The target was coenzyme PQQ synthesis protein D (PqqD) from Clostridium collagenovorans, possibly as a single domain of the full protein. Its binding site was a stretch of helices and adjoining loops rich in charged side chains. The binder was a nanobody (VHH), numbered here sequentially along its chain.

Target sequence: MIQDVIWETKGLIKKIEVINMEIKLNKNIVYRYESKLFGGKTFIFNINDQKILLSDILAFDILRLIENEARSVEEIICTMNEKYKRDISDKIRVFISKMCSNQILIQN

Starting nanobody sequence: QVQLQESGGGLVQSGGSLRLSCAASRNISRLYGTGWYRQAPGNQRELVASITSSDYIEYVDSVKGRFTISRDIAENTVYLQMNSLNPEDTAVYYCKGKSVIRGKKYEYWGKGTQVTVSS

All structures and effects described here came from computational prediction, and none was confirmed by experiment.

In the starting model, the nanobody used all three of its binding loops. In CDR1, S29 hydrogen bonded to target E69 and made a backbone hydrogen bond with R71, R30 formed salt bridges with E22 and E75, and Y32 rested against C78 and E82. In CDR2, S53 hydrogen bonded to target T79, Y56 lay against K83, and E58 paired with K85. In CDR3, K98 paired with target E82, V100 sat against E74, E75 and C78, R102 leaned on N20, and both R102 and G103 made backbone hydrogen bonds with E74. Each mutant was built from the working design, meaning the best one so far, and compared with it. Mutated positions always belong to the nanobody.

The first mutant combined S to A at position 29 with Y to L at position 32, and its predicted binding was much weaker. The model could not place it reliably on the target. Alanine lacks the hydroxyl that can bond to target E69, and leucine replaces the broad ring that lay on C78 and E82. Either loss could have been responsible.

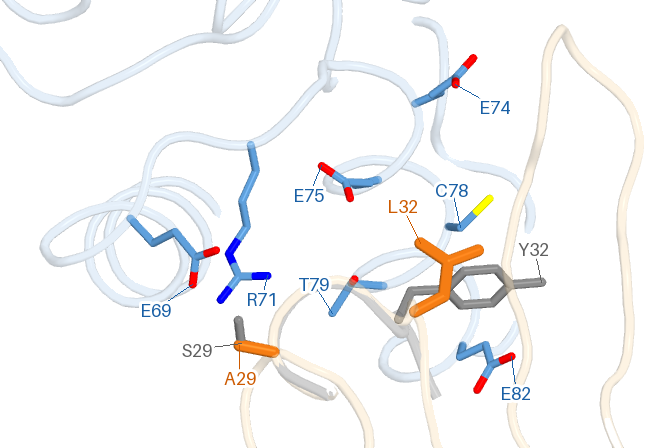
S to A at position 29 and Y to L at position 32 are laid onto the earlier pose near target E69, R71, C78 and E82, with old side chains gray, new ones orange and target residues blue. Each close-up shows one of several predicted models, with close polar atoms joined by dashes; the text counts only contacts that most of the models share.

Changing S to D at position 53 was predicted to be highly damaging. The serine had hydrogen bonded to target T79, and with aspartate no dependable pose emerged. A carboxylate is costly to strip of water, so this part of the interface may have been too enclosed for it.

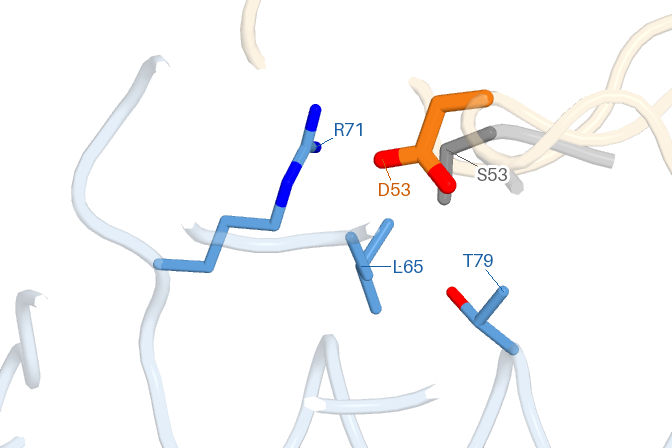
S to D at position 53 is laid onto the earlier pose beside target L65, R71 and T79.

A mutant with S to F at position 29 and S to L at position 54 scored far below the working design. Its placement was uncertain. S29 had bonded to target E69 and R71, while S54 had only grazed R64, L65, T79 and M80. Both replacements were larger and hydrophobic, and either might have crowded the interface.

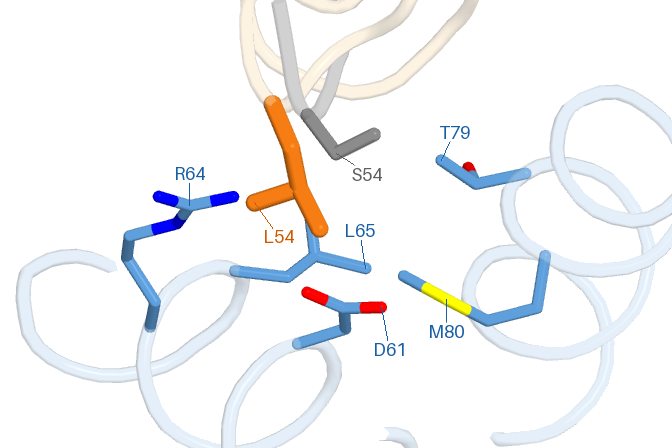
S to L at position 54 is laid onto the earlier pose near target R64, L65, T79 and M80.

With Y to D at position 56 and R to E at position 102, predicted affinity increased. D56 still lay against target K83, as the tyrosine had, and added a salt bridge to it. E102 only brushed N20 and E74, where the arginine had packed and made a backbone hydrogen bond. The new charge pair was a plausible source of the gain, although this mutant could not separate the two mutations. Both were carried into the working design.

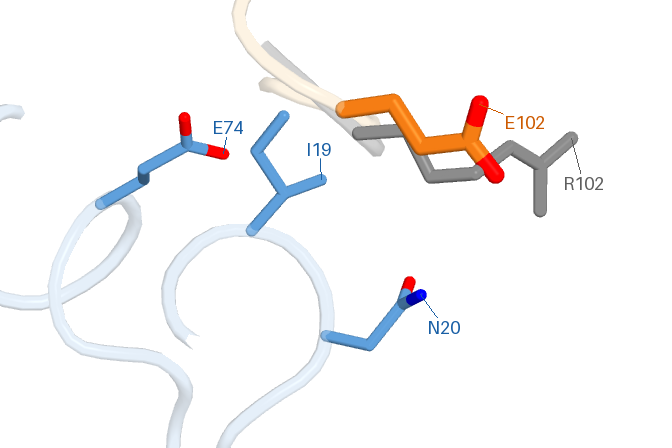
R to E at position 102 is shown with target I19, N20 and E74.

After D to E at position 56, the nanobody was predicted to bind more weakly. Glutamate kept both the packing and the salt bridge with target K83, so the contacts did not explain the drop. Its longer, more flexible side chain may have been harder to hold in place.

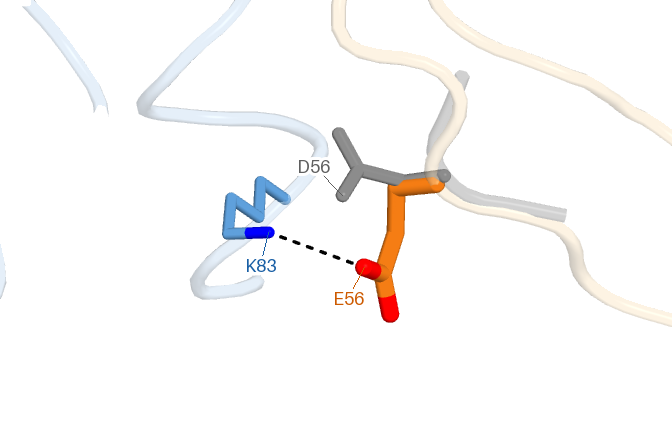
D to E at position 56 is shown beside target K83.

Predicted affinity decreased with S to D at position 29. The aspartate kept the backbone hydrogen bond with target R71 and gained a salt bridge to it, but the hydrogen bond to E69 gave way to a close approach of negative charges. That repulsion probably outweighed the new pair, a risk wherever target residues of opposite charge sit together.

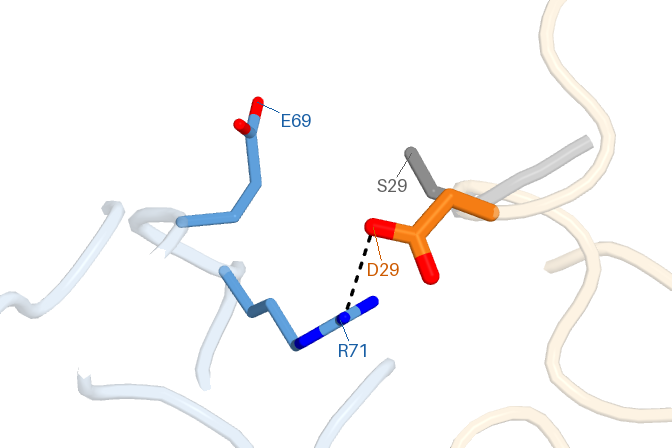
S to D at position 29 is shown with target E69 and R71.

The mutant carrying Y to F at position 32 and S to T at position 54 scored below the working design. Y32 had by now been resting on target C78, T79 and E82, and phenylalanine kept C78 and T79 but lost E82. T54 settled against R64 and L65, where serine had made only glancing contacts nearby. The tyrosine hydroxyl may have helped in reaching E82, but the threonine could also have been the cause.

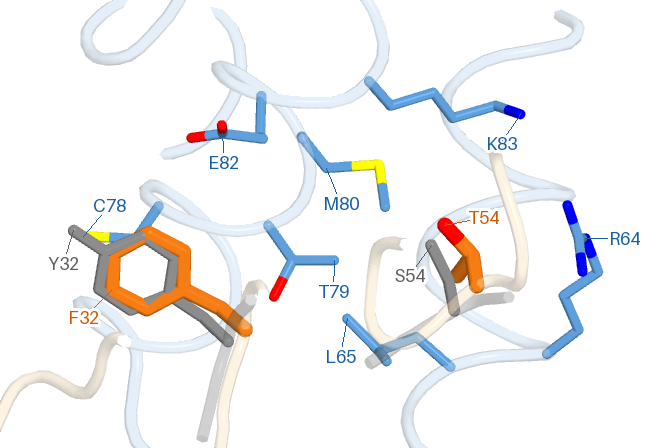
Y to F at position 32 and S to T at position 54 are shown with target R64, L65, C78, T79 and E82.

For D to S at position 56, predicted binding was much weaker. Serine still touched target K83 but, being neutral, could form no salt bridge. This single mutation suggested that the charge mattered and that merely touching the lysine was not enough.

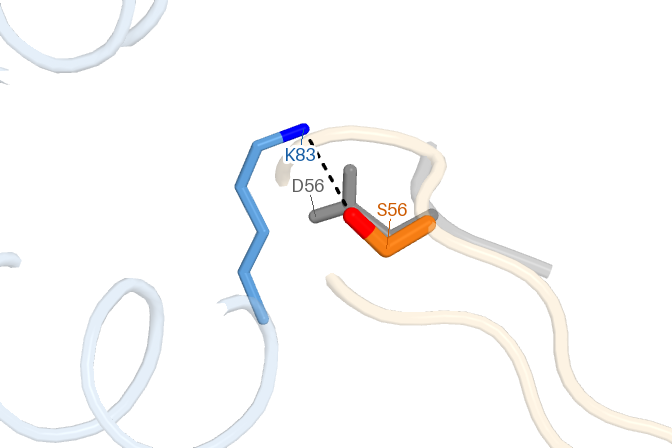
D to S at position 56 is shown beside target K83.

Changing S to A at position 53 was predicted to be advantageous. The hydrogen bond to target T79 disappeared, and alanine made only light contact with L65, R71 and T79, so no new interaction accounted for the gain. A partly buried hydroxyl can cost more in lost hydration than its hydrogen bond returns, and a methyl group may have suited this spot better. A53 joined D56 and E102 in the working design.

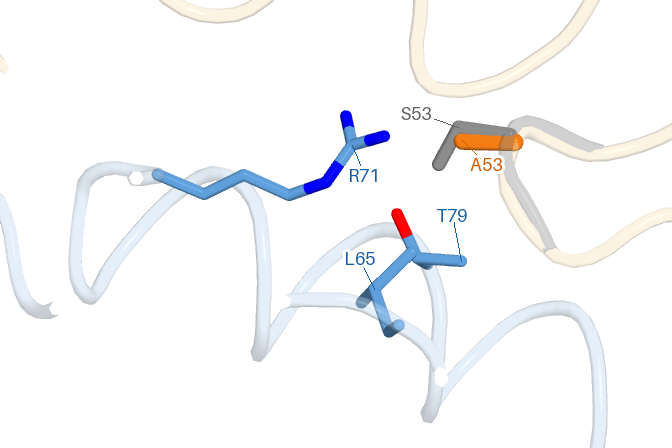
S to A at position 53 is shown with target L65, R71 and T79.

D to S at position 56, now made alongside A53, was predicted to bind more weakly. Once again the contact with target K83 survived and the salt bridge did not. The penalty was smaller than before, but its direction held in both backgrounds.

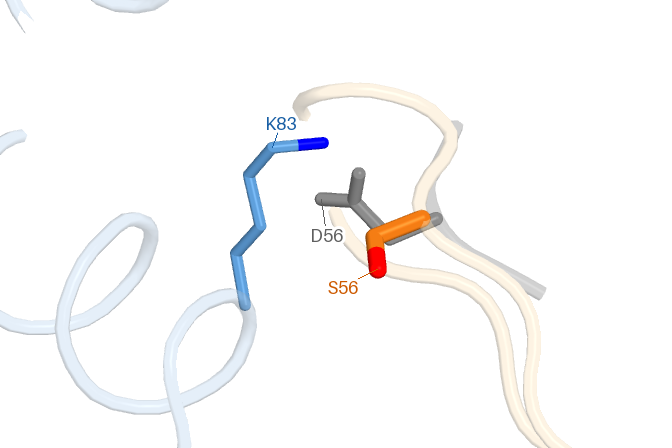
D to S at position 56 is shown next to target K83.

Pairing N to S at position 27 with S to K at position 54 sharply decreased predicted affinity. No trustworthy binding geometry was found. N27 had only skimmed target E69, and S54 had lain loosely by L65, T79, M80 and K83. A long, positive lysine might have fitted poorly so close to K83, though an effect of position 27 on the shape of CDR1 could not be excluded.

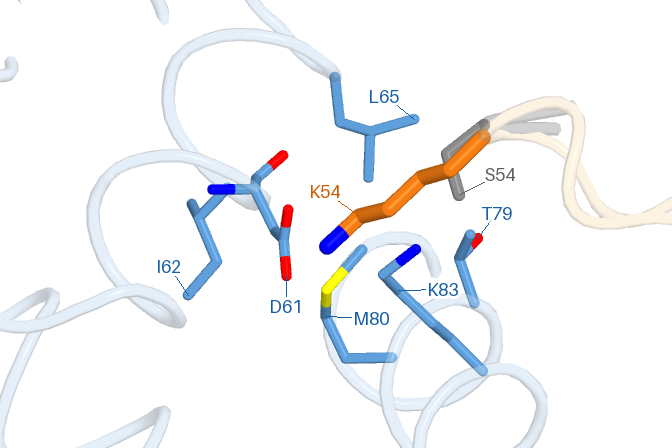
S to K at position 54 is laid onto the earlier pose near target L65, T79, M80 and K83.

A CDR3 mutant with K to R at position 98 and K to L at position 105 was predicted to bind far more weakly. The model was unsure where it sat. K98 had formed a salt bridge with target E82, while K105 had been at the fringe of C78. Arginine keeps the charge but has a bulkier tip, and leucine removes a positive charge near an acidic surface, so either could have hurt.

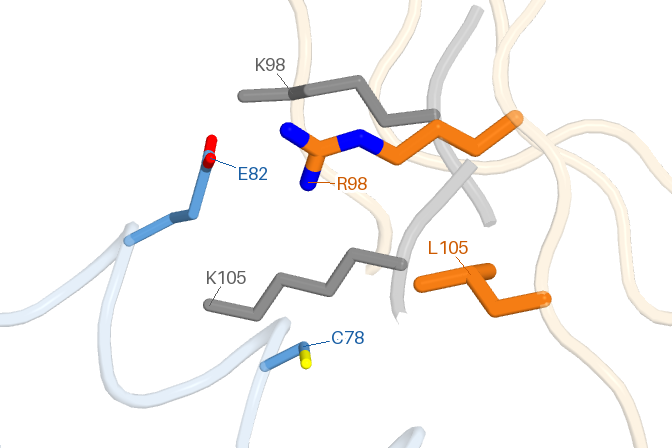
K to R at position 98 and K to L at position 105 are laid onto the earlier pose near target C78 and E82.

On its own, V to Y at position 100 scored far below the working design. Valine had nestled against target E74, E75 and C78, whereas tyrosine lost E75. Elsewhere, nanobody R30 came close to the similarly charged target R71. The large ring probably fitted poorly against the helix and shifted the surrounding interface.

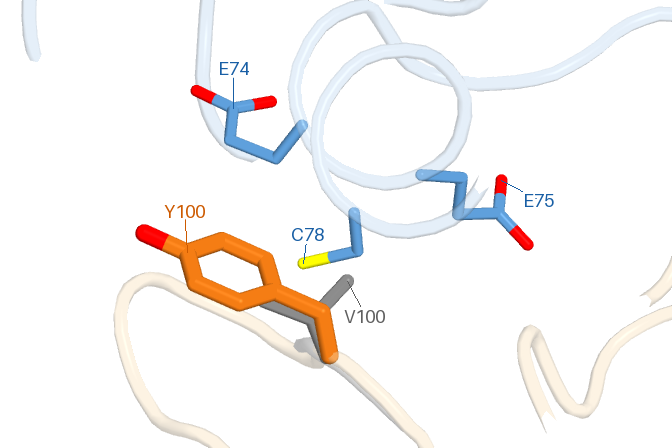
V to Y at position 100 is shown with target E74, E75 and C78.

The mutation S to V at position 54 was predicted to be tolerated, leaving binding about the same. Where serine had made only light contacts, valine packed against target R64, L65, T79 and M80 and made a backbone hydrogen bond with R64. Nanobody R30 gained a salt bridge with E69 but also approached R71, and D56 lost its salt bridge with K83. The gains and losses seemed to cancel, and the working design kept S54.

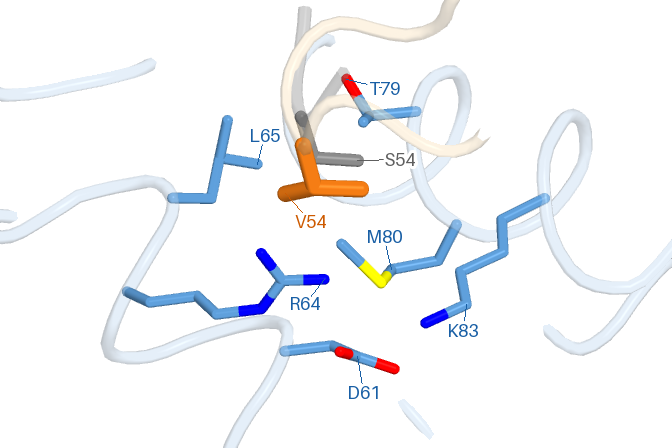
S to V at position 54 is shown with target R64, L65, T79, M80 and K83.

With V to H at position 100, predicted binding was much weaker. Like tyrosine, histidine touched target E74 and C78 but not E75. Nanobody R30 again neared R71 and also paired with E69, but similar changes had accompanied the neutral result with V54. The likelier cause was therefore local, with a flat, polar ring standing in poorly for compact valine.

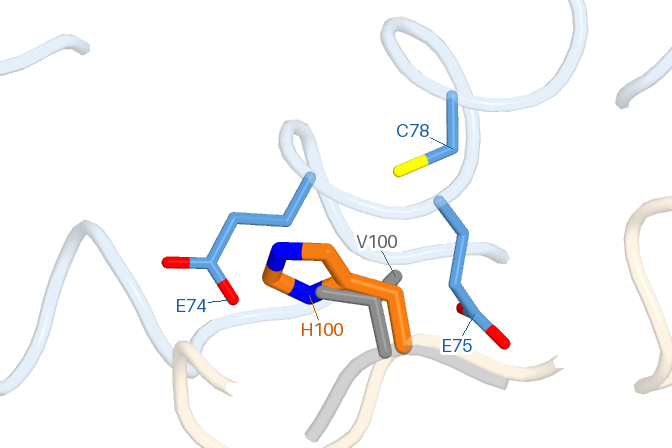
V to H at position 100 is shown with target E74, E75 and C78.

Predicted affinity decreased steeply with A to G at position 53. Alanine had only lightly touched target L65, R71 and T79, yet without its methyl group the complex could not be modelled with confidence. Glycine may have loosened CDR2 or left a gap. Together with the serine and aspartate results, this suggested a need for a side chain that was present but small and uncharged.

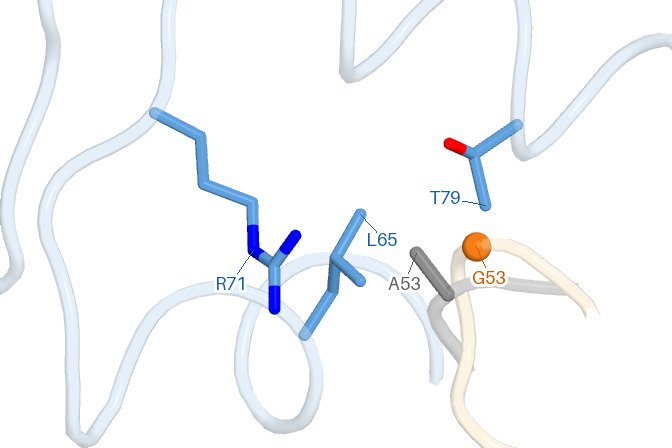
A to G at position 53 is shown with target L65, R71 and T79.

Combining Y to Q at position 32 with D to S at position 56 was predicted to be very damaging. The pose became unreliable. The mutations removed the ring that lay on target C78, T79 and E82 and the charge that paired with K83. Since S56 alone had already lowered predicted affinity, the share due to glutamine remained unknown.

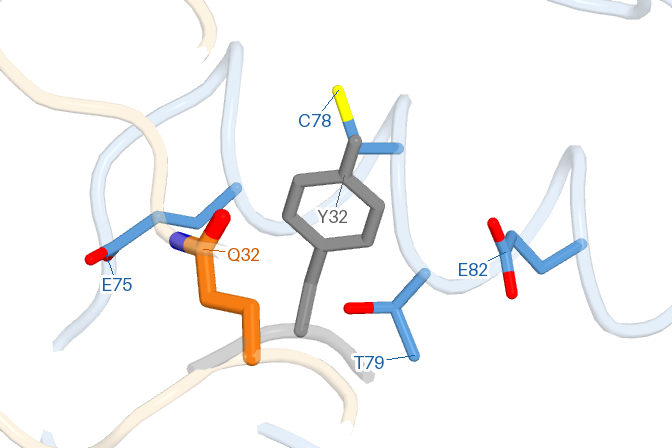
Y to Q at position 32 is laid onto the earlier pose near target C78, T79 and E82.

The mutant with S to T at position 54 and V to Y at position 100 was predicted to bind much more weakly. T54 went beyond serine's light contacts to rest on target R64 and L65, with a backbone hydrogen bond to R64, and this time Y100 kept E74, E75 and C78. Nanobody K105 settled onto C78, and R30 paired with E69 while nearing R71. The added contacts did not offset the penalty already seen with Y100, which suggested that losing E75 had not been the whole problem.

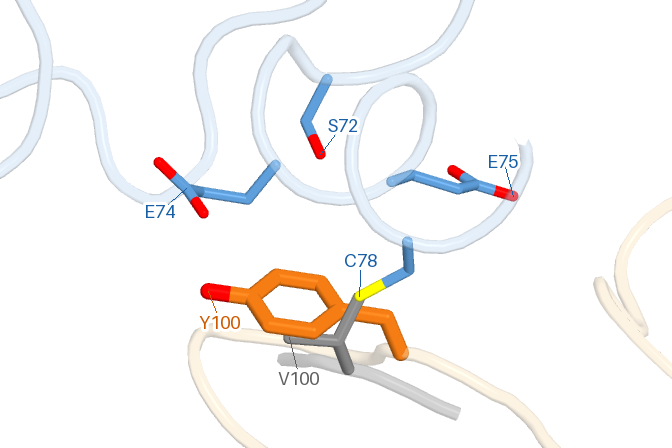
V to Y at position 100 is shown with target S72, E74, E75 and C78.

Changing D to Y at position 56, which restored the starting residue, scored far below the working design. Tyrosine could not replace the salt bridge with target K83, and no convincing pose was obtained. Because E102 stayed in place, this result supported a contribution from D56 itself, while the effect of E102 alone remained untested.

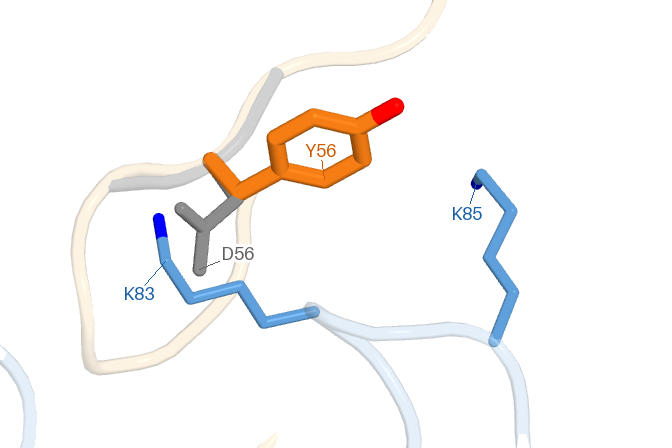
D to Y at position 56 is laid onto the earlier pose near target K83 and K85.

The best design overall carried S to A at position 53, Y to D at position 56 and R to E at position 102. Its predicted binding was much stronger than that of the starting nanobody, and its interface was modelled with confidence. In this model, E102 lay against target N20 and made a backbone hydrogen bond with E74, as the original arginine had.

Final nanobody sequence: QVQLQESGGGLVQSGGSLRLSCAASRNISRLYGTGWYRQAPGNQRELVASITASDDIEYVDSVKGRFTISRDIAENTVYLQMNSLNPEDTAVYYCKGKSVIEGKKYEYWGKGTQVTVSS

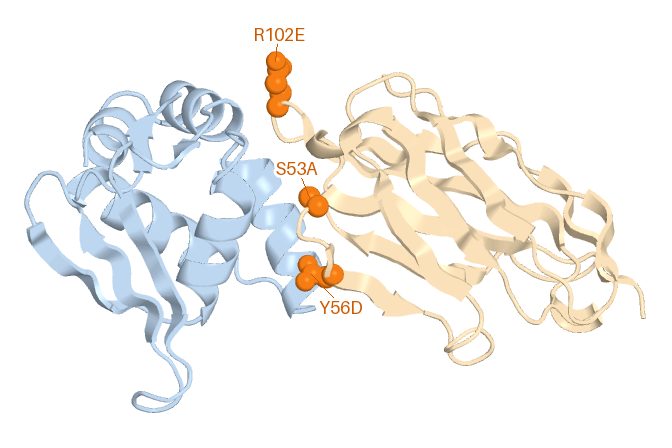
The whole final complex is shown with the target pale blue, the nanobody pale orange and the side chains that differ from the start as orange spheres.

For this target, the predictions favored well-placed charges together with compact side chains. The clearest preferences were for aspartate at nanobody position 56 opposite target K83, alanine at position 53 near L65, R71 and T79, and valine at position 100 against E74, E75 and C78. Serine at position 29 suited the mixed charges of target E69 and R71. Tyrosine at position 32 appeared worth keeping on C78, T79 and E82, although it was never changed alone, and position 54 accepted serine or valine. The rest of the modelled interface relied on nanobody R30 pairing with target E22 and E75, E58 with K85 and K98 with E82, and on backbone hydrogen bonds from positions 102 and 103 to E74, none of which was tested in isolation.

The predictions argued against a longer acid or a neutral residue at position 56, aspartate or glycine at position 53, aromatic rings at position 100, and a negative charge at position 29. They favored a salt bridge only where it brought no like charges together, and extra packing only where it left the neighboring interactions undisturbed.